The target was UPF0225 protein YchJ.

Target sequence: MSQLCPCGSAVEYSLCCHPYVSGEKVAPDPEHLMRSRYCAFVMQDADYLIKTWHPSCGAAALRAELMAGFAHTEWLGLTVFEHCWQDADNIGFVSFVARFTEGGKTGAIIERSRFLKENGQWYYIDGTRPQFGRNDPCPCGSGKKFKKCCGQ

Starting minibinder: MDEEERRILRRLRRYDLRFTRIILRLIRRFLRIIRNIWISEMEFRVILAYFIRRYPDIFNADQQRVLEDMLEEVYEEYQEERRRRRRRR

Co-folded model of the target and the binder:
Amino acid sequence: MSQLCPCGSAVEYSLCCHPYVSGEKVAPDPEHLMRSRYCAFVMQDADYLIKTWHPSCGAAALRAELMAGFAHTEWLGLTVFEHCWQDADNIGFVSFVARFTEGGKTGAIIERSRFLKENGQWYYIDGTRPQFGRNDPCPCGSGKKFKKCCGQ
Amino acid sequence: MDEEERRILRRLRRYDLRFTRIILRLIRRFLRIIRNIWISEMEFRVILAYFIRRYPDIFNADQQRVLEDMLEEVYEEYQEERRRRRRRR
Repeated sequence: MSQLCPCGSAVEYSLCCHPYVSGEKVAPDPEHLMRSRYCAFVMQDADYLIKTWHPSCGAAALRAELMAGFAHTEWLGLTVFEHCWQDADNIGFVSFVARFTEGGKTGAIIERSRFLKENGQWYYIDGTRPQFGRNDPCPCGSGKKFKKCCGQ
Repeated sequence: MDEEERRILRRLRRYDLRFTRIILRLIRRFLRIIRNIWISEMEFRVILAYFIRRYPDIFNADQQRVLEDMLEEVYEEYQEERRRRRRRR
């Protein structure tokens, strides 16, 4: 039995995000970058997160805090539910739900992340929180209403 | 002392001085981070755990929740400010 990628693609990690996290390949688009960055949180790889963060964000200064804090957050899954970019554009967006547990309590992060392409390489920049109605279908794909799932 | 610190001190009035000093030091450190470095919600969760769990022998569960609530409020307020600035044209 092979290990499925934590990013939720249903593909083996070695064939999905590992080539990007290891540095063998460069993520070709914002979705691959987001999925590989999620895997870096799971794998506690601060250097991959910093390398793929746009340099203007100053993330290198956070290395010690990230390394010290990774073990206290357990990531439960990623759902990518919207994305938007074109080959000619230098800006792209990916919307996702990342579920986690801390101290026995579960939570969900919902973000529309913005990415920039510079010198042929995509970088994470920042993000905003998309709004969902309480009775909307949950973006995680559970089949539950948002209020009863990731909106708790 | 800036406005953020004054507001934090008012919320800490019911706690002893040792707790108040440690919390202010931690919040000041956190404020320096978020004012100088963009952090997403995923990085915030990781970094938050670093702050909350630094003093496990000193903070009881209520005190940890107070610190967590304050850090979440500071982060959310900062994120709202950045979202407003980015929306203006």

All structures and outcomes here were predicted by computer, and none was confirmed by experiment.

Step 1 made the binder replacements I37T+R45F, and the result underperformed the starting design in silico by a wide margin. The binder's loop residue I37 had rested on target G58 and L62, while R45, in helix 3, had lain against target F100 and I109 and formed a salt bridge with E102. The variant could not be placed reliably on the target, so neither replacement could be singled out. Both were dropped.

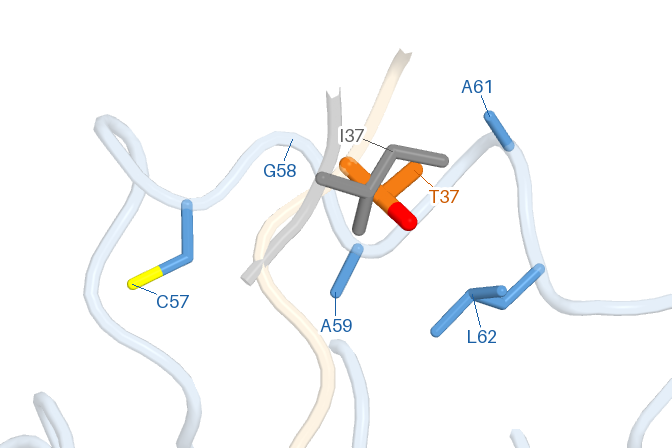
Binder replacement I37T, with the old side chain in gray, the new one in orange, and target residues including G58 and L62 in blue. Here and below, any dashes link polar atoms that lie close in one sampled model; some don't hold up in repeat predictions, and the text doesn't count them.

Step 2 introduced W38P+E41P+E43A, which outperformed the starting design in silico. In the binder's loop, W38 had hydrogen-bonded to the backbone of target I125, whereas proline touched C57 and D126. In helix 3, P41 gave up a salt bridge to target R129 and lay against E111, G127 and R129. A43 lost the bridge to target R37 but still met F41. Those polar contacts were evidently dispensable in this combination, though no single replacement could be credited. This became the best design so far.

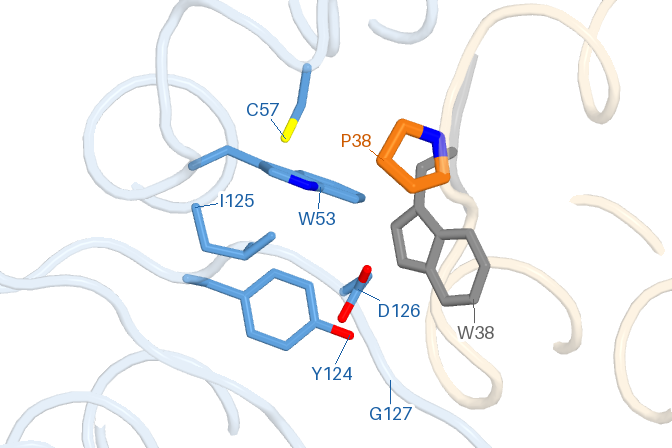
Binder replacement W38P beside target C57, I125, D126 and G127.

With Y50T+R53Y+E76Q, step 3 performed on a par with the best design so far in silico. In helix 3, binder Y50 had leaned on target E65 and A68, and threonine added hydrogen bonds to the backbone of E65 and G69. Binder Y53 reached beyond target H72 to E102 and G103, while Q76, in helix 4, lost a salt bridge to target R129. Gains and losses may have cancelled, and nothing was kept.

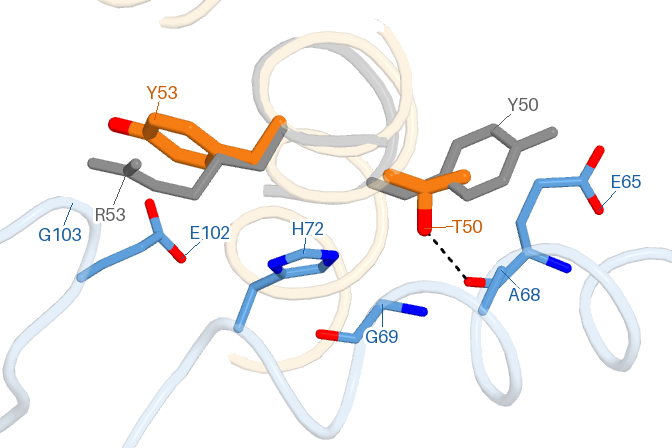
Binder replacements Y50T+R53Y near target E65, A68, H72 and E102.

Step 4, I39M+Y50G, outperformed the best design so far in silico. The binder's loop position 39 touched target L62 with either side chain. At position 50, glycine removed the ring that had lain on target E65 and A68, leaving only glancing contact with A68, G69 and H72. Less bulk may have let helix 3 settle more comfortably against that target helix. Both replacements were carried forward.

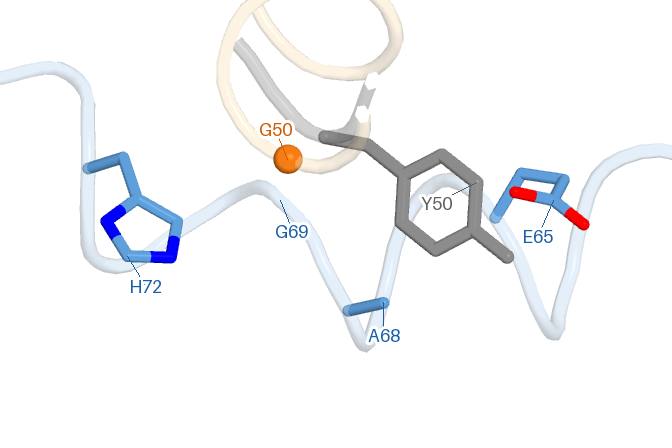
Binder replacement Y50G opposite target E65, A68, G69 and H72.

Step 5 reversed one of them with M39I and outperformed the step 4 design in silico, becoming the best design so far. Isoleucine met target L62 just as methionine had, so the contacts did not explain the gain. The reversal did isolate Y50G, now the only difference from the step 2 design, and showed that glycine was favorable in its own right.

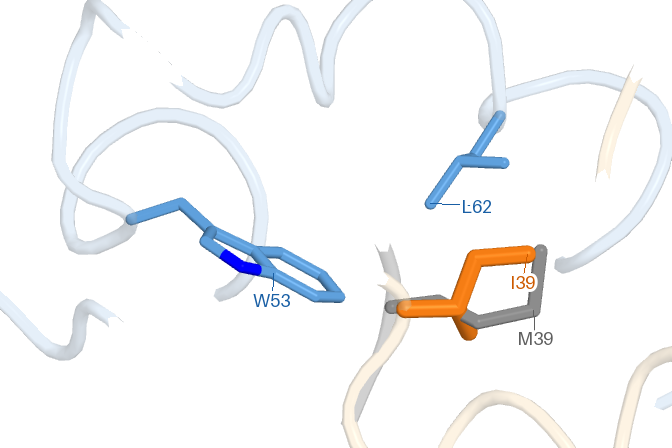
Binder replacement M39I with target W53 and L62.

In step 6, R83I underperformed the best design so far in silico. Binder R83, in helix 4, had rested against target T128, whereas the shorter isoleucine only grazed G127 and T128. A long, polar side chain may have suited this edge of the site better, and arginine stayed.

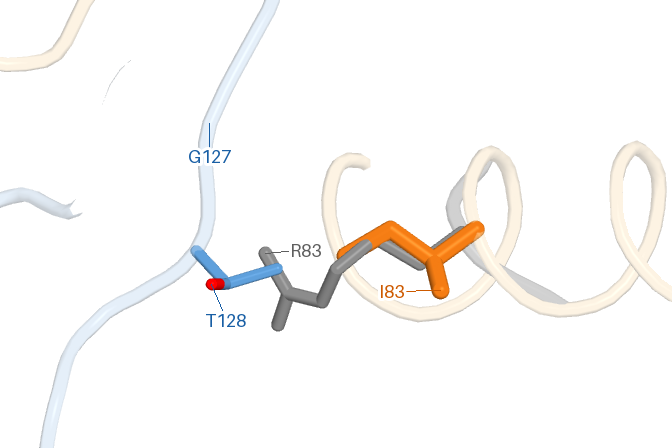
Binder replacement R83I next to target G127 and T128.

Step 7 tried I47N, which heavily underperformed the best design so far in silico. From helix 3, binder I47 had contacted target L62, E65 and L66. Asparagine kept only E65 and lost both leucines. An amide is a poor partner for aliphatic side chains and is costly to remove from water, so lost hydrophobic packing was the likely cause. The replacement was discarded.

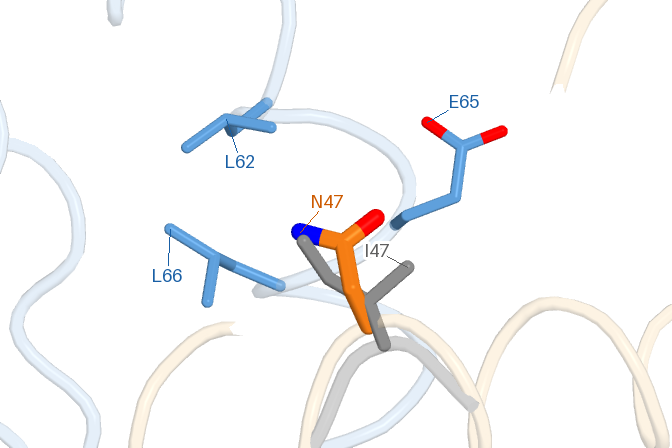
Binder replacement I47N facing target L62, E65 and L66.

Step 8 combined A43E+V46A+I47L in helix 3 and also underperformed by a large margin in silico. Binder E43 regained its salt bridge to target R37. However, V46 had fitted against target F41, L66, G69 and F70, a patch that alanine scarcely reached, and binder L47 lost target L62 and L66. Thinner nonpolar packing was a plausible cause, and the leucine's lost contacts suggested that shape mattered alongside hydrophobicity. The three effects could not be separated, and none of the replacements was kept.

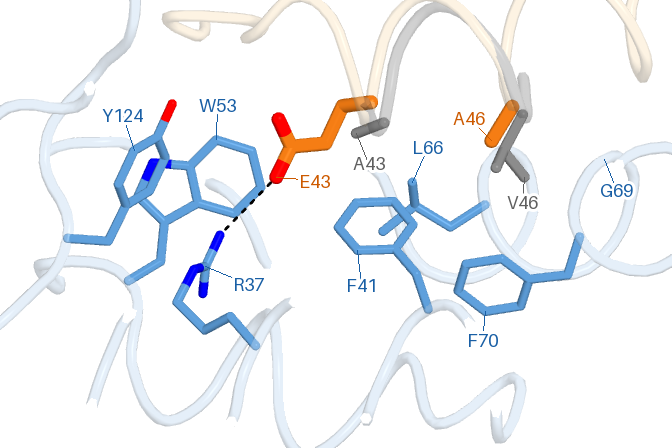
Binder replacements A43E+V46A among target R37, F41, W53, L66 and F70.

The charge swap R45E+E68R, in step 9, underperformed the best design so far in silico. Binder E45 still lay on target F100 and I109 and now touched W75, but it put a negative charge beside target E102, where arginine had made a salt bridge. In helix 4, binder R68 did the opposite, turning a like-charge approach to E102 into a bridge. Supplying the positive charge from there apparently did not compensate, and the pair was set aside.

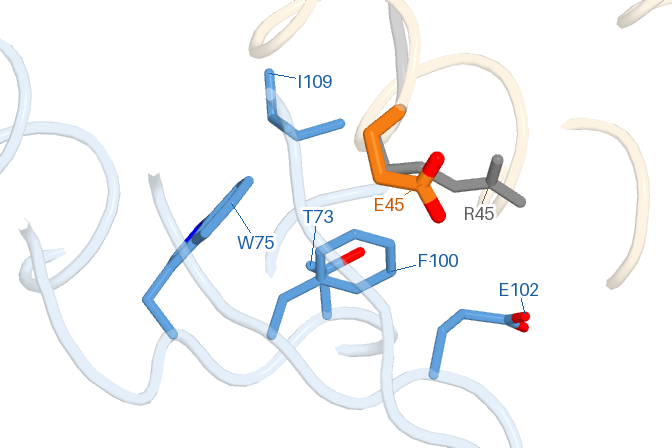
Binder replacement R45E with target W75, F100, E102 and I109.

Step 10 brought in I37A+M42H, which greatly underperformed in silico and left the best design so far unchanged. In the binder's loop, A37 only brushed target L62. In helix 3, M42 had occupied a pocket lined by target Y38, F41, W75, F96, A98 and I109. Histidine lost Y38 and placed a rigid, polar ring among nonpolar side chains. It probably fitted less well than flexible methionine, although the shortened residue 37 may have shared the blame.

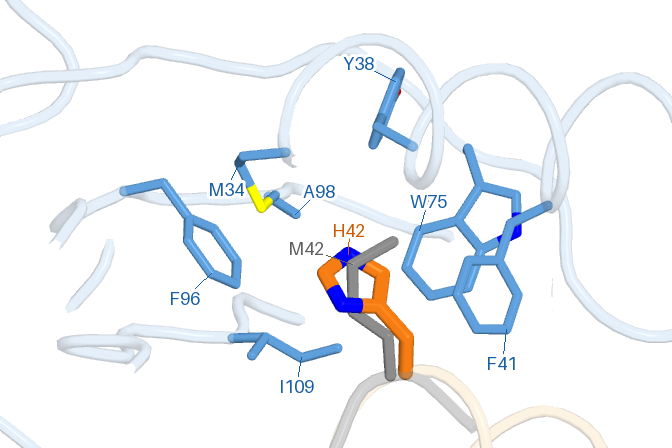
Binder replacement M42H surrounded by target Y38, F41, W75, F96, A98 and I109.

At step 11, T20V+R83I underperformed the best design so far in silico. Binder position 20, in helix 2, made no lasting contact with the target before or after. This time I83 did rest on target T128, as arginine had, so loss of that contact could not explain both results with isoleucine. Neither replacement was retained.

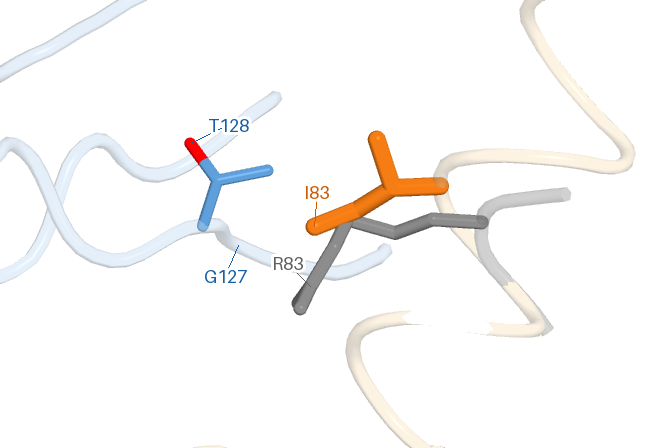
Binder replacement R83I alongside target G127 and T128.

Step 12 altered the binder's loop with I37V+S40P and underperformed in silico. V37 still touched target L62, and P40 kept the contact with target Y124 while adding W53. The contacts offered no clear reason for the decline, though a smaller residue 37 or a stiffer backbone at 40 might have contributed. The best design so far stood.

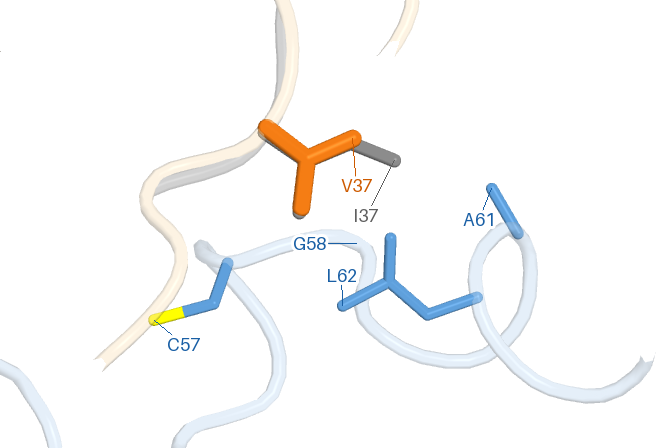
Binder replacement I37V near target C57, G58, A61 and L62.

L17E+R45E followed in step 13, and it too underperformed the best design so far in silico. The binder's loop position 17 had no persistent target partner with either residue. Binder E45 again traded the salt bridge with target E102 for a like-charge approach, making it the more obvious suspect, although an effect of E17 on the binder's fold could not be excluded. Both were dropped.

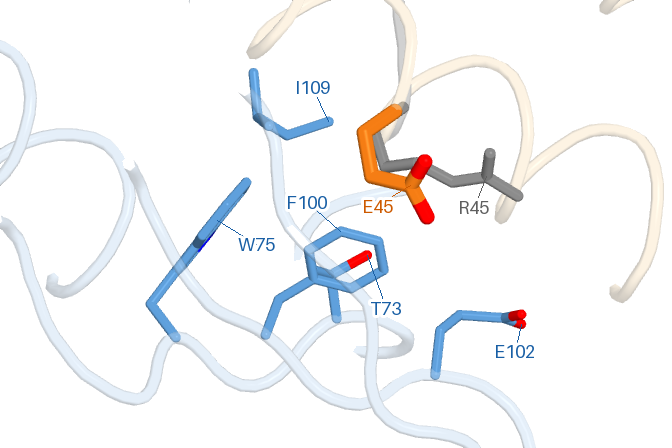
Binder replacement R45E beside target F100, E102 and I109.

Step 14 tested R45E alone, which underperformed the best design so far in silico and was rejected. The contacts shifted as in steps 9 and 13: glutamate stayed on target F100 and I109 but faced E102 with the same charge, while binder A43 lost target W53 and binder I47 lost target L62. This replacement was therefore enough to do harm. Arginine probably suited the site because its aliphatic stem could lie on nonpolar residues while its tip paired with the acid.

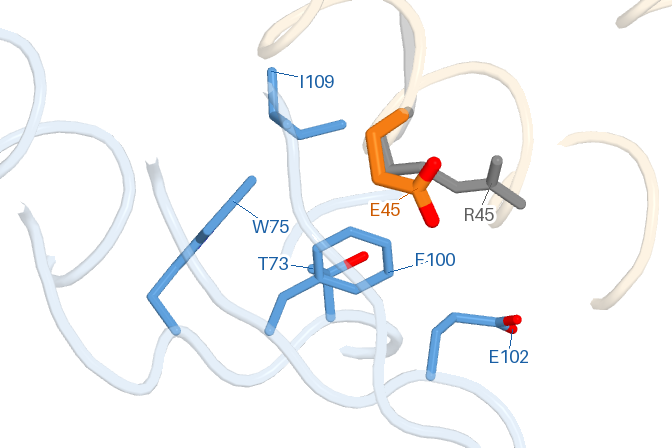
Binder replacement R45E amid target T73, W75, F100, E102 and I109.

In step 15, the helix 3 replacement R53D underperformed the best design so far in silico. Binder R53 had leaned on target H72, and aspartate kept that contact and added a hydrogen bond, so the direct contacts did not account for the result. One possibility was that another negative charge was unwelcome in the neighborhood of target E102. Arginine remained.

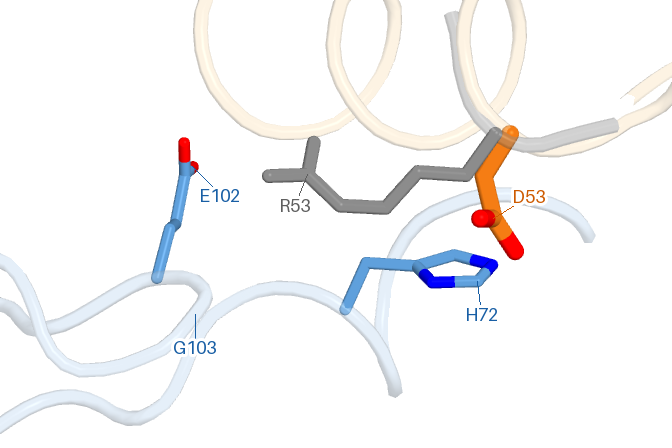
Binder replacement R53D with target H72, E102 and G103.

Step 16 joined S40P+R45E+Q79Y, and the combination underperformed the best design so far in silico. Binder Q79, in helix 4, had lacked a stable partner, whereas tyrosine hydrogen-bonded to target E111 and the backbone of G127 and lay against R129. Binder P40 again added target W53, and E45 again lacked the bridge to target E102. Any benefit from the tyrosine may have been masked by its companions, and all three were left behind.

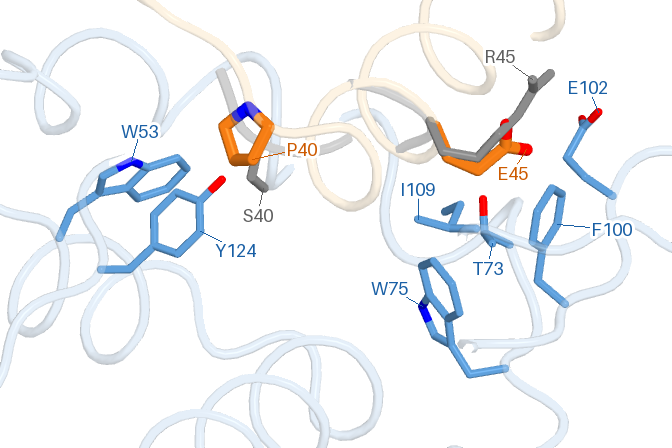
Binder replacements S40P+R45E near target W53, Y124, F100 and E102.

Step 17, I39W+V46W+R83H, severely underperformed the best design so far in silico. Binder I39 had touched target L62, V46 had nestled against target F41, L66, G69 and F70, and R83 had met target T128. No dependable arrangement of the complex emerged for the variant. Tryptophan may have been too bulky for the space that valine filled, but the replacements were not tested separately, and none was adopted.

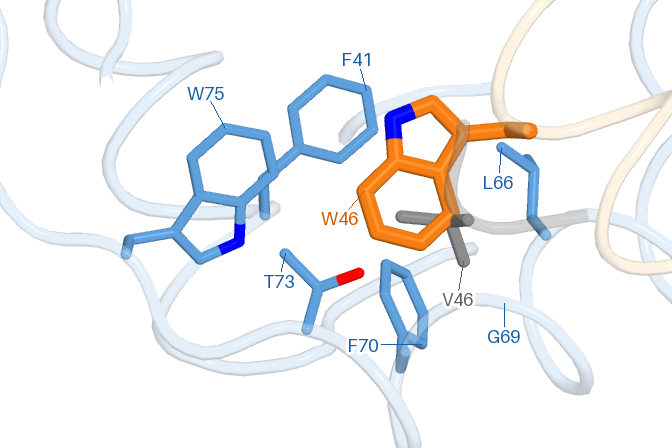
Binder replacement V46W against target F41, L66, G69 and F70.

The best design overall came from step 5 and carried W38P+E41P+E43A+Y50G. It far outperformed the starting design in silico, and its interface was predicted with confidence.

Final sequence: MDEEERRILRRLRRYDLRFTRIILRLIRRFLRIIRNIPISPMAFRVILAGFIRRYPDIFNADQQRVLEDMLEEVYEEYQEERRRRRRRR

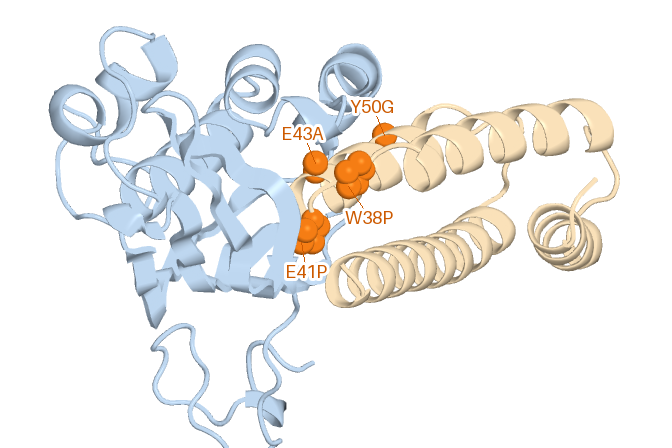
The whole final complex, with the target in pale blue, the binder in pale orange, and side chains that differ from the start as orange spheres.

Against YchJ, the predictions favored a binder whose helix 3 presented a closely fitted nonpolar face. That meant methionine at 42 in the target's largely aromatic pocket, valine at 46 against target F41, L66 and F70, and isoleucine at 47 on target L62 and L66. Beside these, they favored arginine at 45 paired with target E102, and glycine over tyrosine at 50. Around the edge, they preferred isoleucines at binder 37 and 39 on target L62, and arginines at 53 and 83 by target H72 and T128. Prolines at binder 38 and 41 and alanine at 43 were supported only as a group.

The clearest things to avoid in the binder were a polar residue such as asparagine at 47, an acid at 45 or 53, and isoleucine at 83. Histidine at 42, a much smaller or larger residue at 46, a smaller one at 37 and proline at 40 were also disfavored, though only in combinations. Extra hydrogen bonds and salt bridges did not reliably improve predicted binding, and they never rescued a design that had lost central nonpolar packing or the pairing of binder R45 with target E102.